The target is a DUF1488 family protein from Bradyrhizobium sp.

Target sequence: MLTAGQFQDYDFNRMVVRFTMKNDEASVACAISTDAMDALEGSSRTPPDQREQQFLRLLDRIETRAAQKFSAVELEGNPPGVILRAIDFRTPL

Starting nanobody, numbered sequentially along the chain: QVQLQESGGGLVQAGGSLRLSCAASGRTSSLTAMGWFRQAPGKEREFVAAIVLGIDYTYDADSVKGRFAISRDNAKNTVYLQMNSLKPEDTAVYYCAASSSASIRRSEETFNYWGQGTQVTVSS

All structures and outcomes described here were computed, and none was measured.

The first variant, R106H, reduced predicted binding sharply. Arg106, in the nanobody's CDR3, had packed against target Val73, and with histidine there the complex could not be modelled reliably. A short ring may be a poor substitute for arginine's long, flexible side chain.

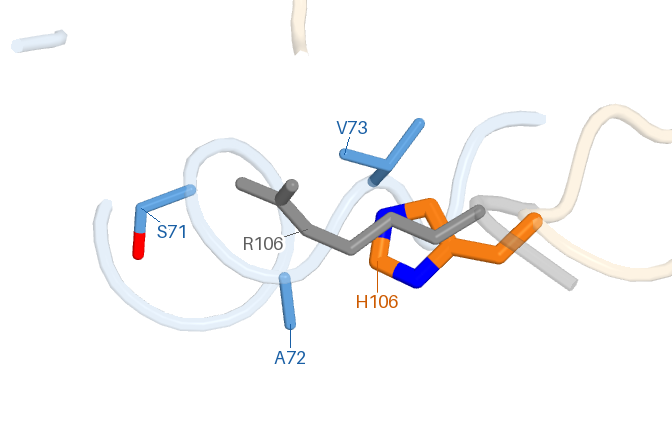
R106H near target Ser71, Ala72 and Val73, with the old side chain in gray, the new one in orange and target residues in blue. These views use one predicted model apiece and draw its polar contacts as dashes; the description keeps to bonds found in a majority of the models.

With Y57T+I104L+R105Y, computed binding went far down. In CDR2, Tyr57 had packed on target Phe70 and hydrogen-bonded to its backbone. In CDR3, Ile104 and Arg105 had both hydrogen-bonded to the backbone of target Leu75, while lying against Pro80 and Glu74 respectively. No dependable pose emerged, and the loss could not be assigned to any one substitution.

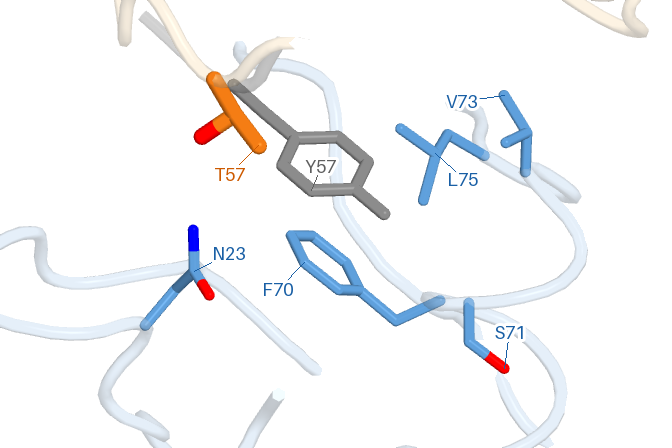
Y57T laid onto the earlier design's pose, with target Asn23, Phe70, Ser71, Val73 and Leu75.

T32F+Y57L+A102T improved predicted binding and became the working design. In CDR1, Phe32 reached target Pro80, where threonine had made no lasting contact. Leu57 gave up tyrosine's hydrogen bond but stayed against target Phe70. In CDR3, Thr102 packed on target Gly77 and Asn78, replacing alanine's backbone hydrogen bond to Gly77. Elsewhere, nanobody Ile55 picked up target Val28, and Val52 lost Pro80. Added nonpolar packing may have outweighed the lost hydrogen bonds, though no substitution could be credited alone.

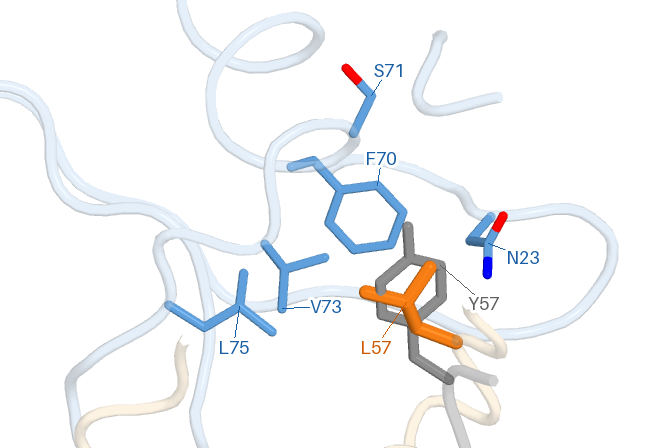
Y57L with target Asn23, Phe70, Ser71, Val73 and Leu75.

F32S+T102A+I104N brought a large drop in computed binding. It shortened the side chains facing target Pro80 and the Gly77–Asn78 stretch, and put a polar amide where Ile104 had packed on Leu75 and Pro80. The variant had no convincing pose, perhaps because so much nonpolar surface went at once.

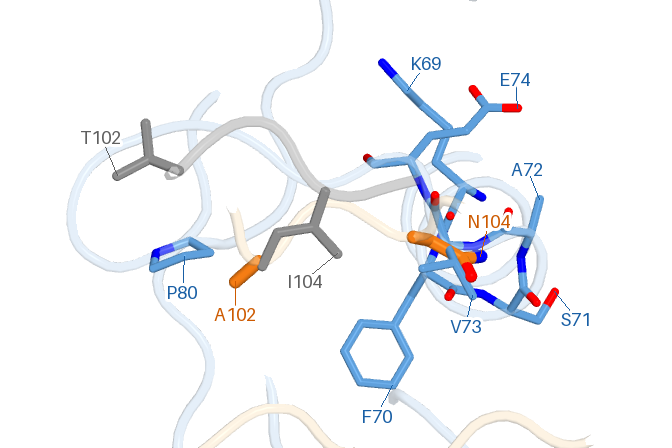
T102A and I104N laid onto the earlier design's pose, with target Lys69 through Glu74 and Pro80.

Predicted binding was reduced by T102Y. Tyrosine kept threonine's contact with target Asn78 but lost the one with Gly77, suggesting that a large ring fitted this loop less well than a compact side chain.

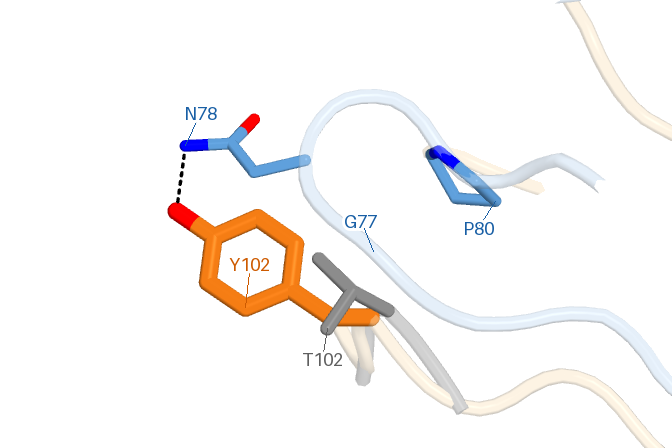
T102Y with target Gly77, Asn78 and Pro80.

For L57M+T102Y+S103V, computed binding also went down. Met57 reached target Val73 as well as Phe70, and Tyr102 packed on Gly77 and Asn78, with a backbone hydrogen bond to Gly77. Val103, like the serine before it, only grazed target Leu75 and Glu76. Nanobody Phe32 gained Asn78 and Val52 regained Pro80, while Ile55 lost Val28. The contacts did not readily explain the decline, although Tyr102 had already been unfavorable alone.

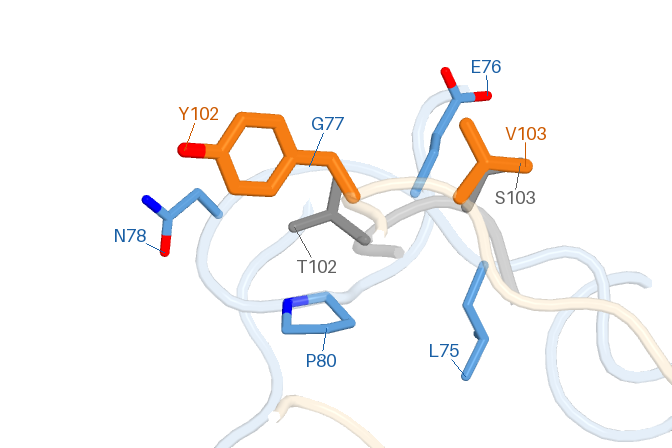
T102Y and S103V with target Leu75, Glu76, Gly77, Asn78 and Pro80.

I104E reduced predicted binding heavily. Isoleucine had joined a backbone hydrogen bond to target Leu75 with side-chain packing on Leu75 and Pro80. Glutamate could in principle keep that bond, yet no reliable pose was found. The likely problem was the cost of pulling a charged group out of water and onto a nonpolar patch.

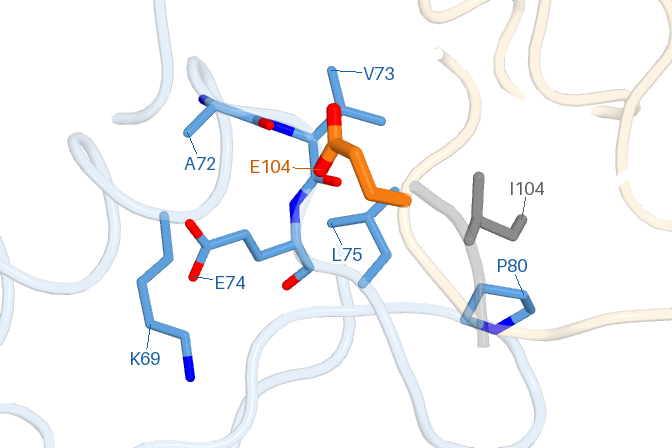
I104E laid onto the earlier design's pose, with target Lys69, Ala72, Val73, Glu74, Leu75 and Pro80.

With G54N, computed binding went up, and this variant became the working design. The CDR2 glycine had made no consistent target contact, and asparagine only brushed target Ala26. Nearby, however, nanobody Asp56 gained a backbone hydrogen bond to target Asn23. Asparagine is less flexible than glycine but tolerates many of the same turn shapes, so it may have helped by settling the loop.

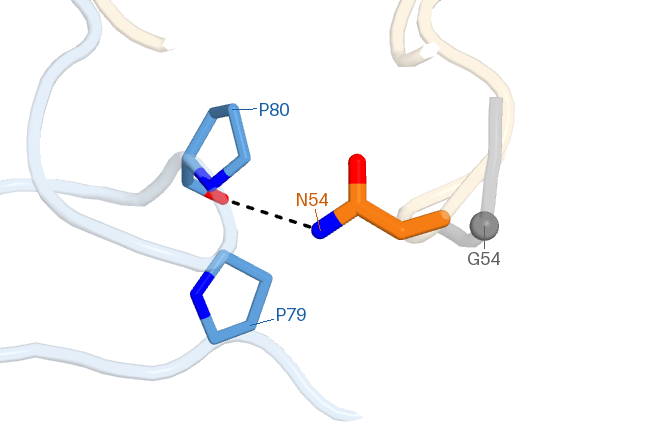
G54N with target Pro79 and Pro80.

R106S sent computed binding steeply down. Arginine's packing on target Val73 disappeared, and serine found no regular partner. It was probably too short to span the gap.

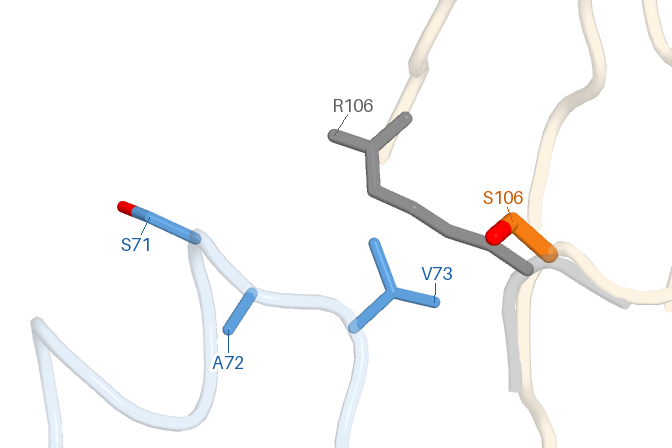
R106S with target Ser71, Ala72 and Val73.

Predicted binding was greatly reduced with F32L+D56I+T102N. Leu32 packed on target Asn78 and Pro80, where phenylalanine had covered Pro79 and Pro80. Ile56 lost aspartate's backbone hydrogen bond to target Asn23 and hardly met that residue. Asn102 moved from target Asn78 to Gly77, packing there and forming a backbone hydrogen bond. Nanobody Val52 gained Pro80, but Ile104 stopped packing on Leu75. The weakened hold on Asn23 was one plausible cause among several.

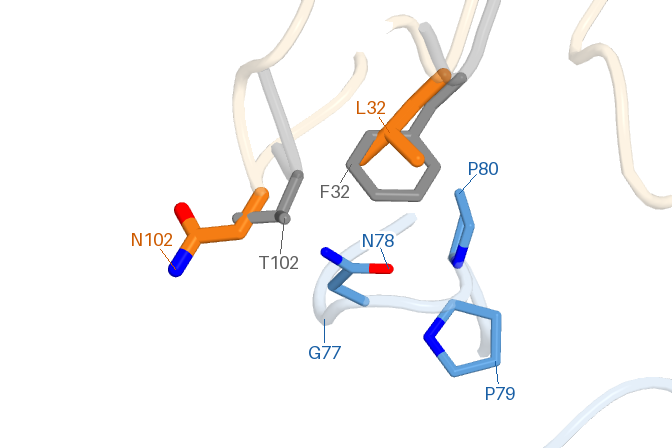
T102N and F32L with target Gly77, Asn78, Pro79 and Pro80.

R106Y produced a large fall in computed binding, with no trustworthy pose to replace the one in which arginine lay on target Val73. Histidine, serine and tyrosine had now all fared badly, so bulk alone was apparently not enough. Arginine's reach, flexibility or charge could each have mattered.

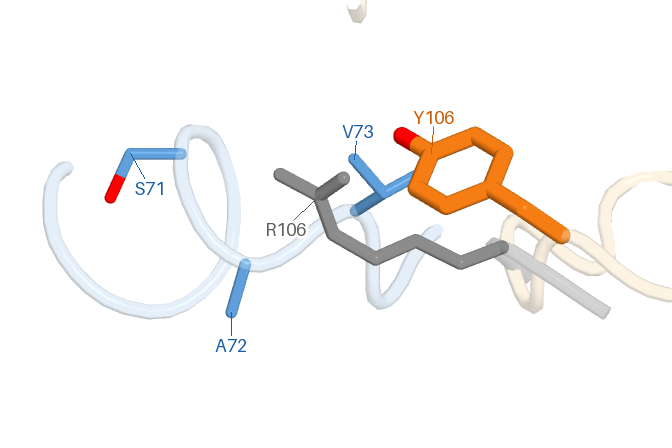
R106Y laid onto the earlier design's pose, with target Ser71, Ala72 and Val73.

F32L+D56P+Y59D strongly reduced predicted binding. The replaced residues had contacted target Pro79 and Pro80, Asn23, and Val73 respectively, and the variant's placement was uncertain. Proline restricts the backbone and lacks an amide hydrogen, which could have disturbed CDR2 beside Asn23. Aspartate at 59 also put a charge where a ring had covered valine. Neither effect was isolated.

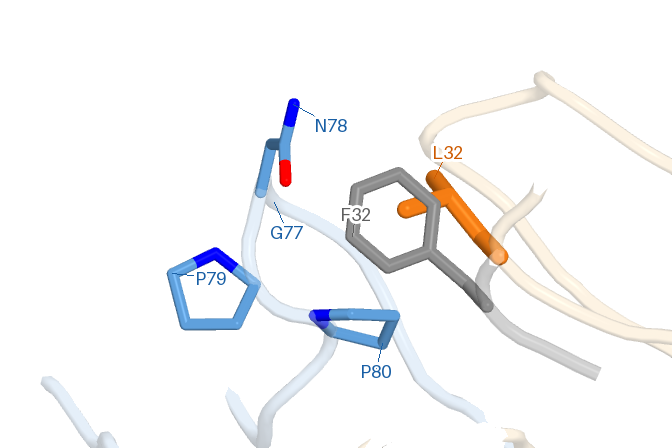
F32L with target Gly77, Asn78, Pro79 and Pro80.

Computed binding went down with N54D. Aspartate skimmed target Ala26 just as asparagine had, so the contacts offered no explanation. Since the two are nearly the same shape, the added charge or the loss of the amide's hydrogen-bond donor may have been responsible.

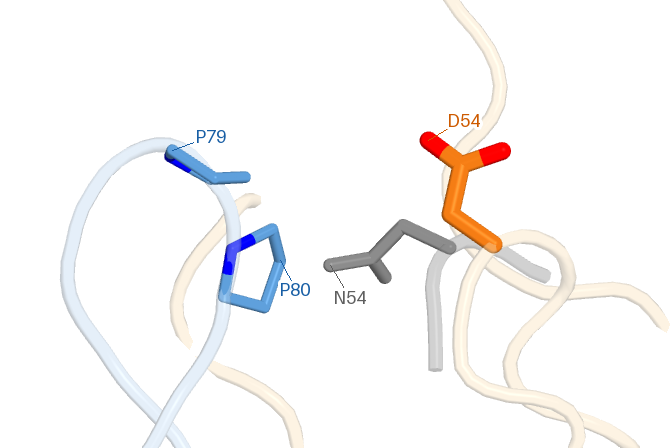
N54D with target Pro79 and Pro80.

N54G+T102A+T110D left predicted binding much reduced. The first two substitutions restored starting residues, removing side chains that had brushed target Ala26 and packed on Asn78. The third added a charge at a CDR3 position with no persistent target contact. Without a credible pose, the cost of the reversions could not be separated from that of Asp110.

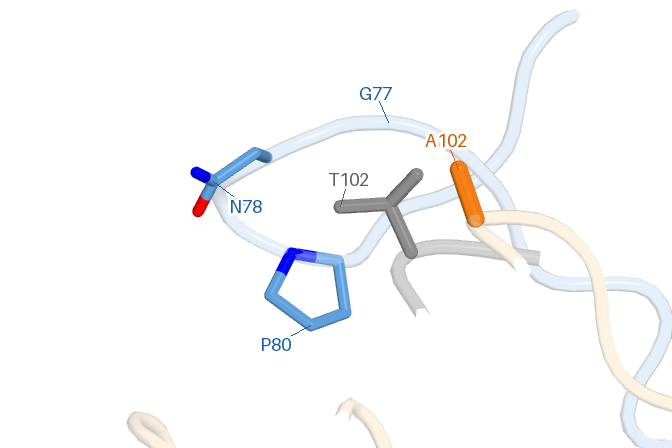
T102A with target Gly77, Asn78 and Pro80.

I55V improved predicted binding and was carried forward in the working design. Valine in this CDR2 position kept isoleucine's backbone hydrogen bond to target Asn23 and its packing on Val28 and Phe70. The unchanged contacts did not explain the gain, but a branched nonpolar side chain one carbon smaller may have fitted more easily.

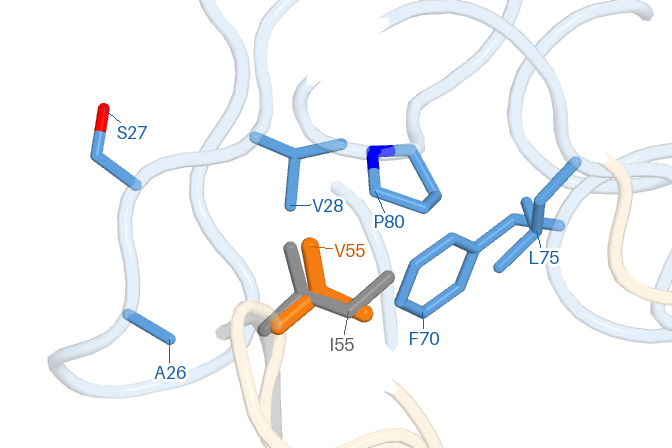
I55V with target Ala26, Ser27, Val28, Phe70, Leu75 and Pro80.

After F32N, predicted binding was essentially unchanged, and the working design kept Phe32. Asparagine still packed on target Pro80 but no longer on Pro79. Nanobody Thr102 gained a backbone hydrogen bond to target Gly77, while Ile104 lost its packing on Leu75. These shifts may have balanced out, and an aromatic ring at 32 appeared dispensable in this design.

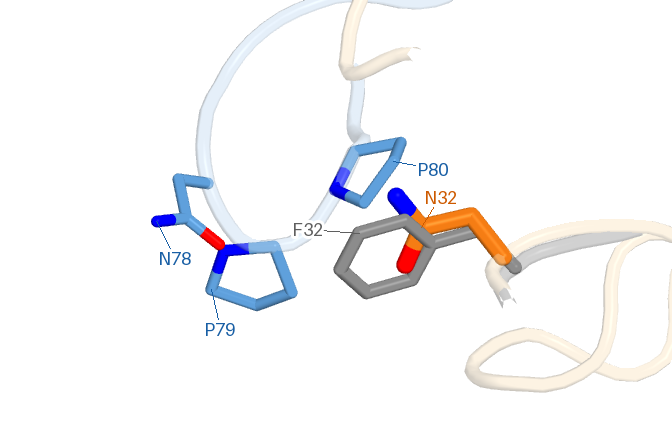
F32N with target Asn78, Pro79 and Pro80.

With N54H+S101D+R105H, computed binding went a long way down. In the working design, Asn54 now hydrogen-bonded to the backbone of target Pro80, which Ser101 in CDR3 touched only lightly. Arg105 packed on target Glu74 and hydrogen-bonded to the Leu75 backbone. The variant could not be placed with confidence. Removing an arginine and adding an aspartate may have suited this acidic loop poorly, though histidine at 54 could also have contributed.

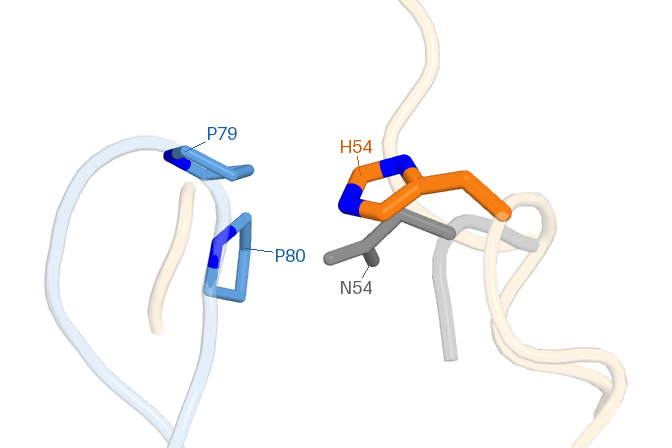
N54H laid onto the earlier design's pose, with target Pro79 and Pro80.

V55N reduced predicted binding drastically. Valine had packed on target Val28 and Phe70 while making its backbone hydrogen bond to Asn23, and asparagine yielded no reliable complex. Because both isoleucine and valine had been accommodated, the amide's polarity was the likely mismatch.

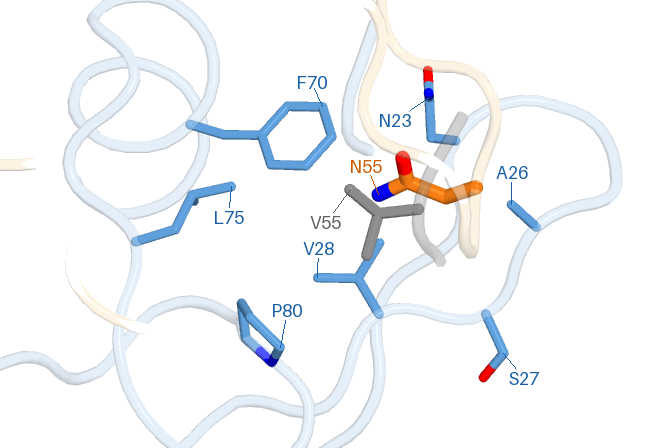
V55N laid onto the earlier design's pose, with target Asn23, Ala26, Ser27, Val28, Phe70, Leu75 and Pro80.

The best design overall carried T32F+G54N+I55V+Y57L+A102T. Its predicted binding was greatly improved over the start, and its interface was modelled with confidence.

Final sequence: QVQLQESGGGLVQAGGSLRLSCAASGRTSSLFAMGWFRQAPGKEREFVAAIVLNVDLTYDADSVKGRFAISRDNAKNTVYLQMNSLKPEDTAVYYCAASSSTSIRRSEETFNYWGQGTQVTVSS

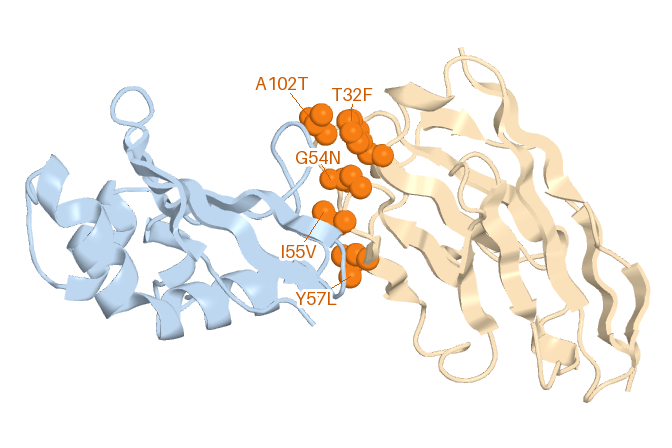
The whole final complex, with the target in pale blue, the nanobody in pale orange and side chains that differ from the start as orange spheres.

The predictions favored a binder that covered the target's nonpolar side chains while hydrogen-bonding to the nearby backbone. In CDR2, that meant a small, branched nonpolar residue at 55 against target Val28 and Phe70, with valine preferred. Val52, Leu57 and Tyr59 covered target Leu75, Phe70 and Val73, although their roles were never tested singly. Neutral asparagine was preferred at 54, beside the backbone of target Pro80, and Val55 and Asp56 made backbone hydrogen bonds to target Asn23.

In CDR3, the predictions favored nonpolar Ile104 on target Leu75 and Pro80, and the long side chain of Arg106 on Val73. Arg105, changed only in combinations, lay against target Glu74 and joined Ile104 in bonding to the Leu75 backbone. Compact threonine suited position 102 beside target Asn78, while CDR1 position 32 accepted phenylalanine or asparagine against Pro80. The clearest things to avoid were a polar side chain at 55, a negative charge at 54 or 104, a bulky ring at 102, and a short or aromatic replacement for Arg106.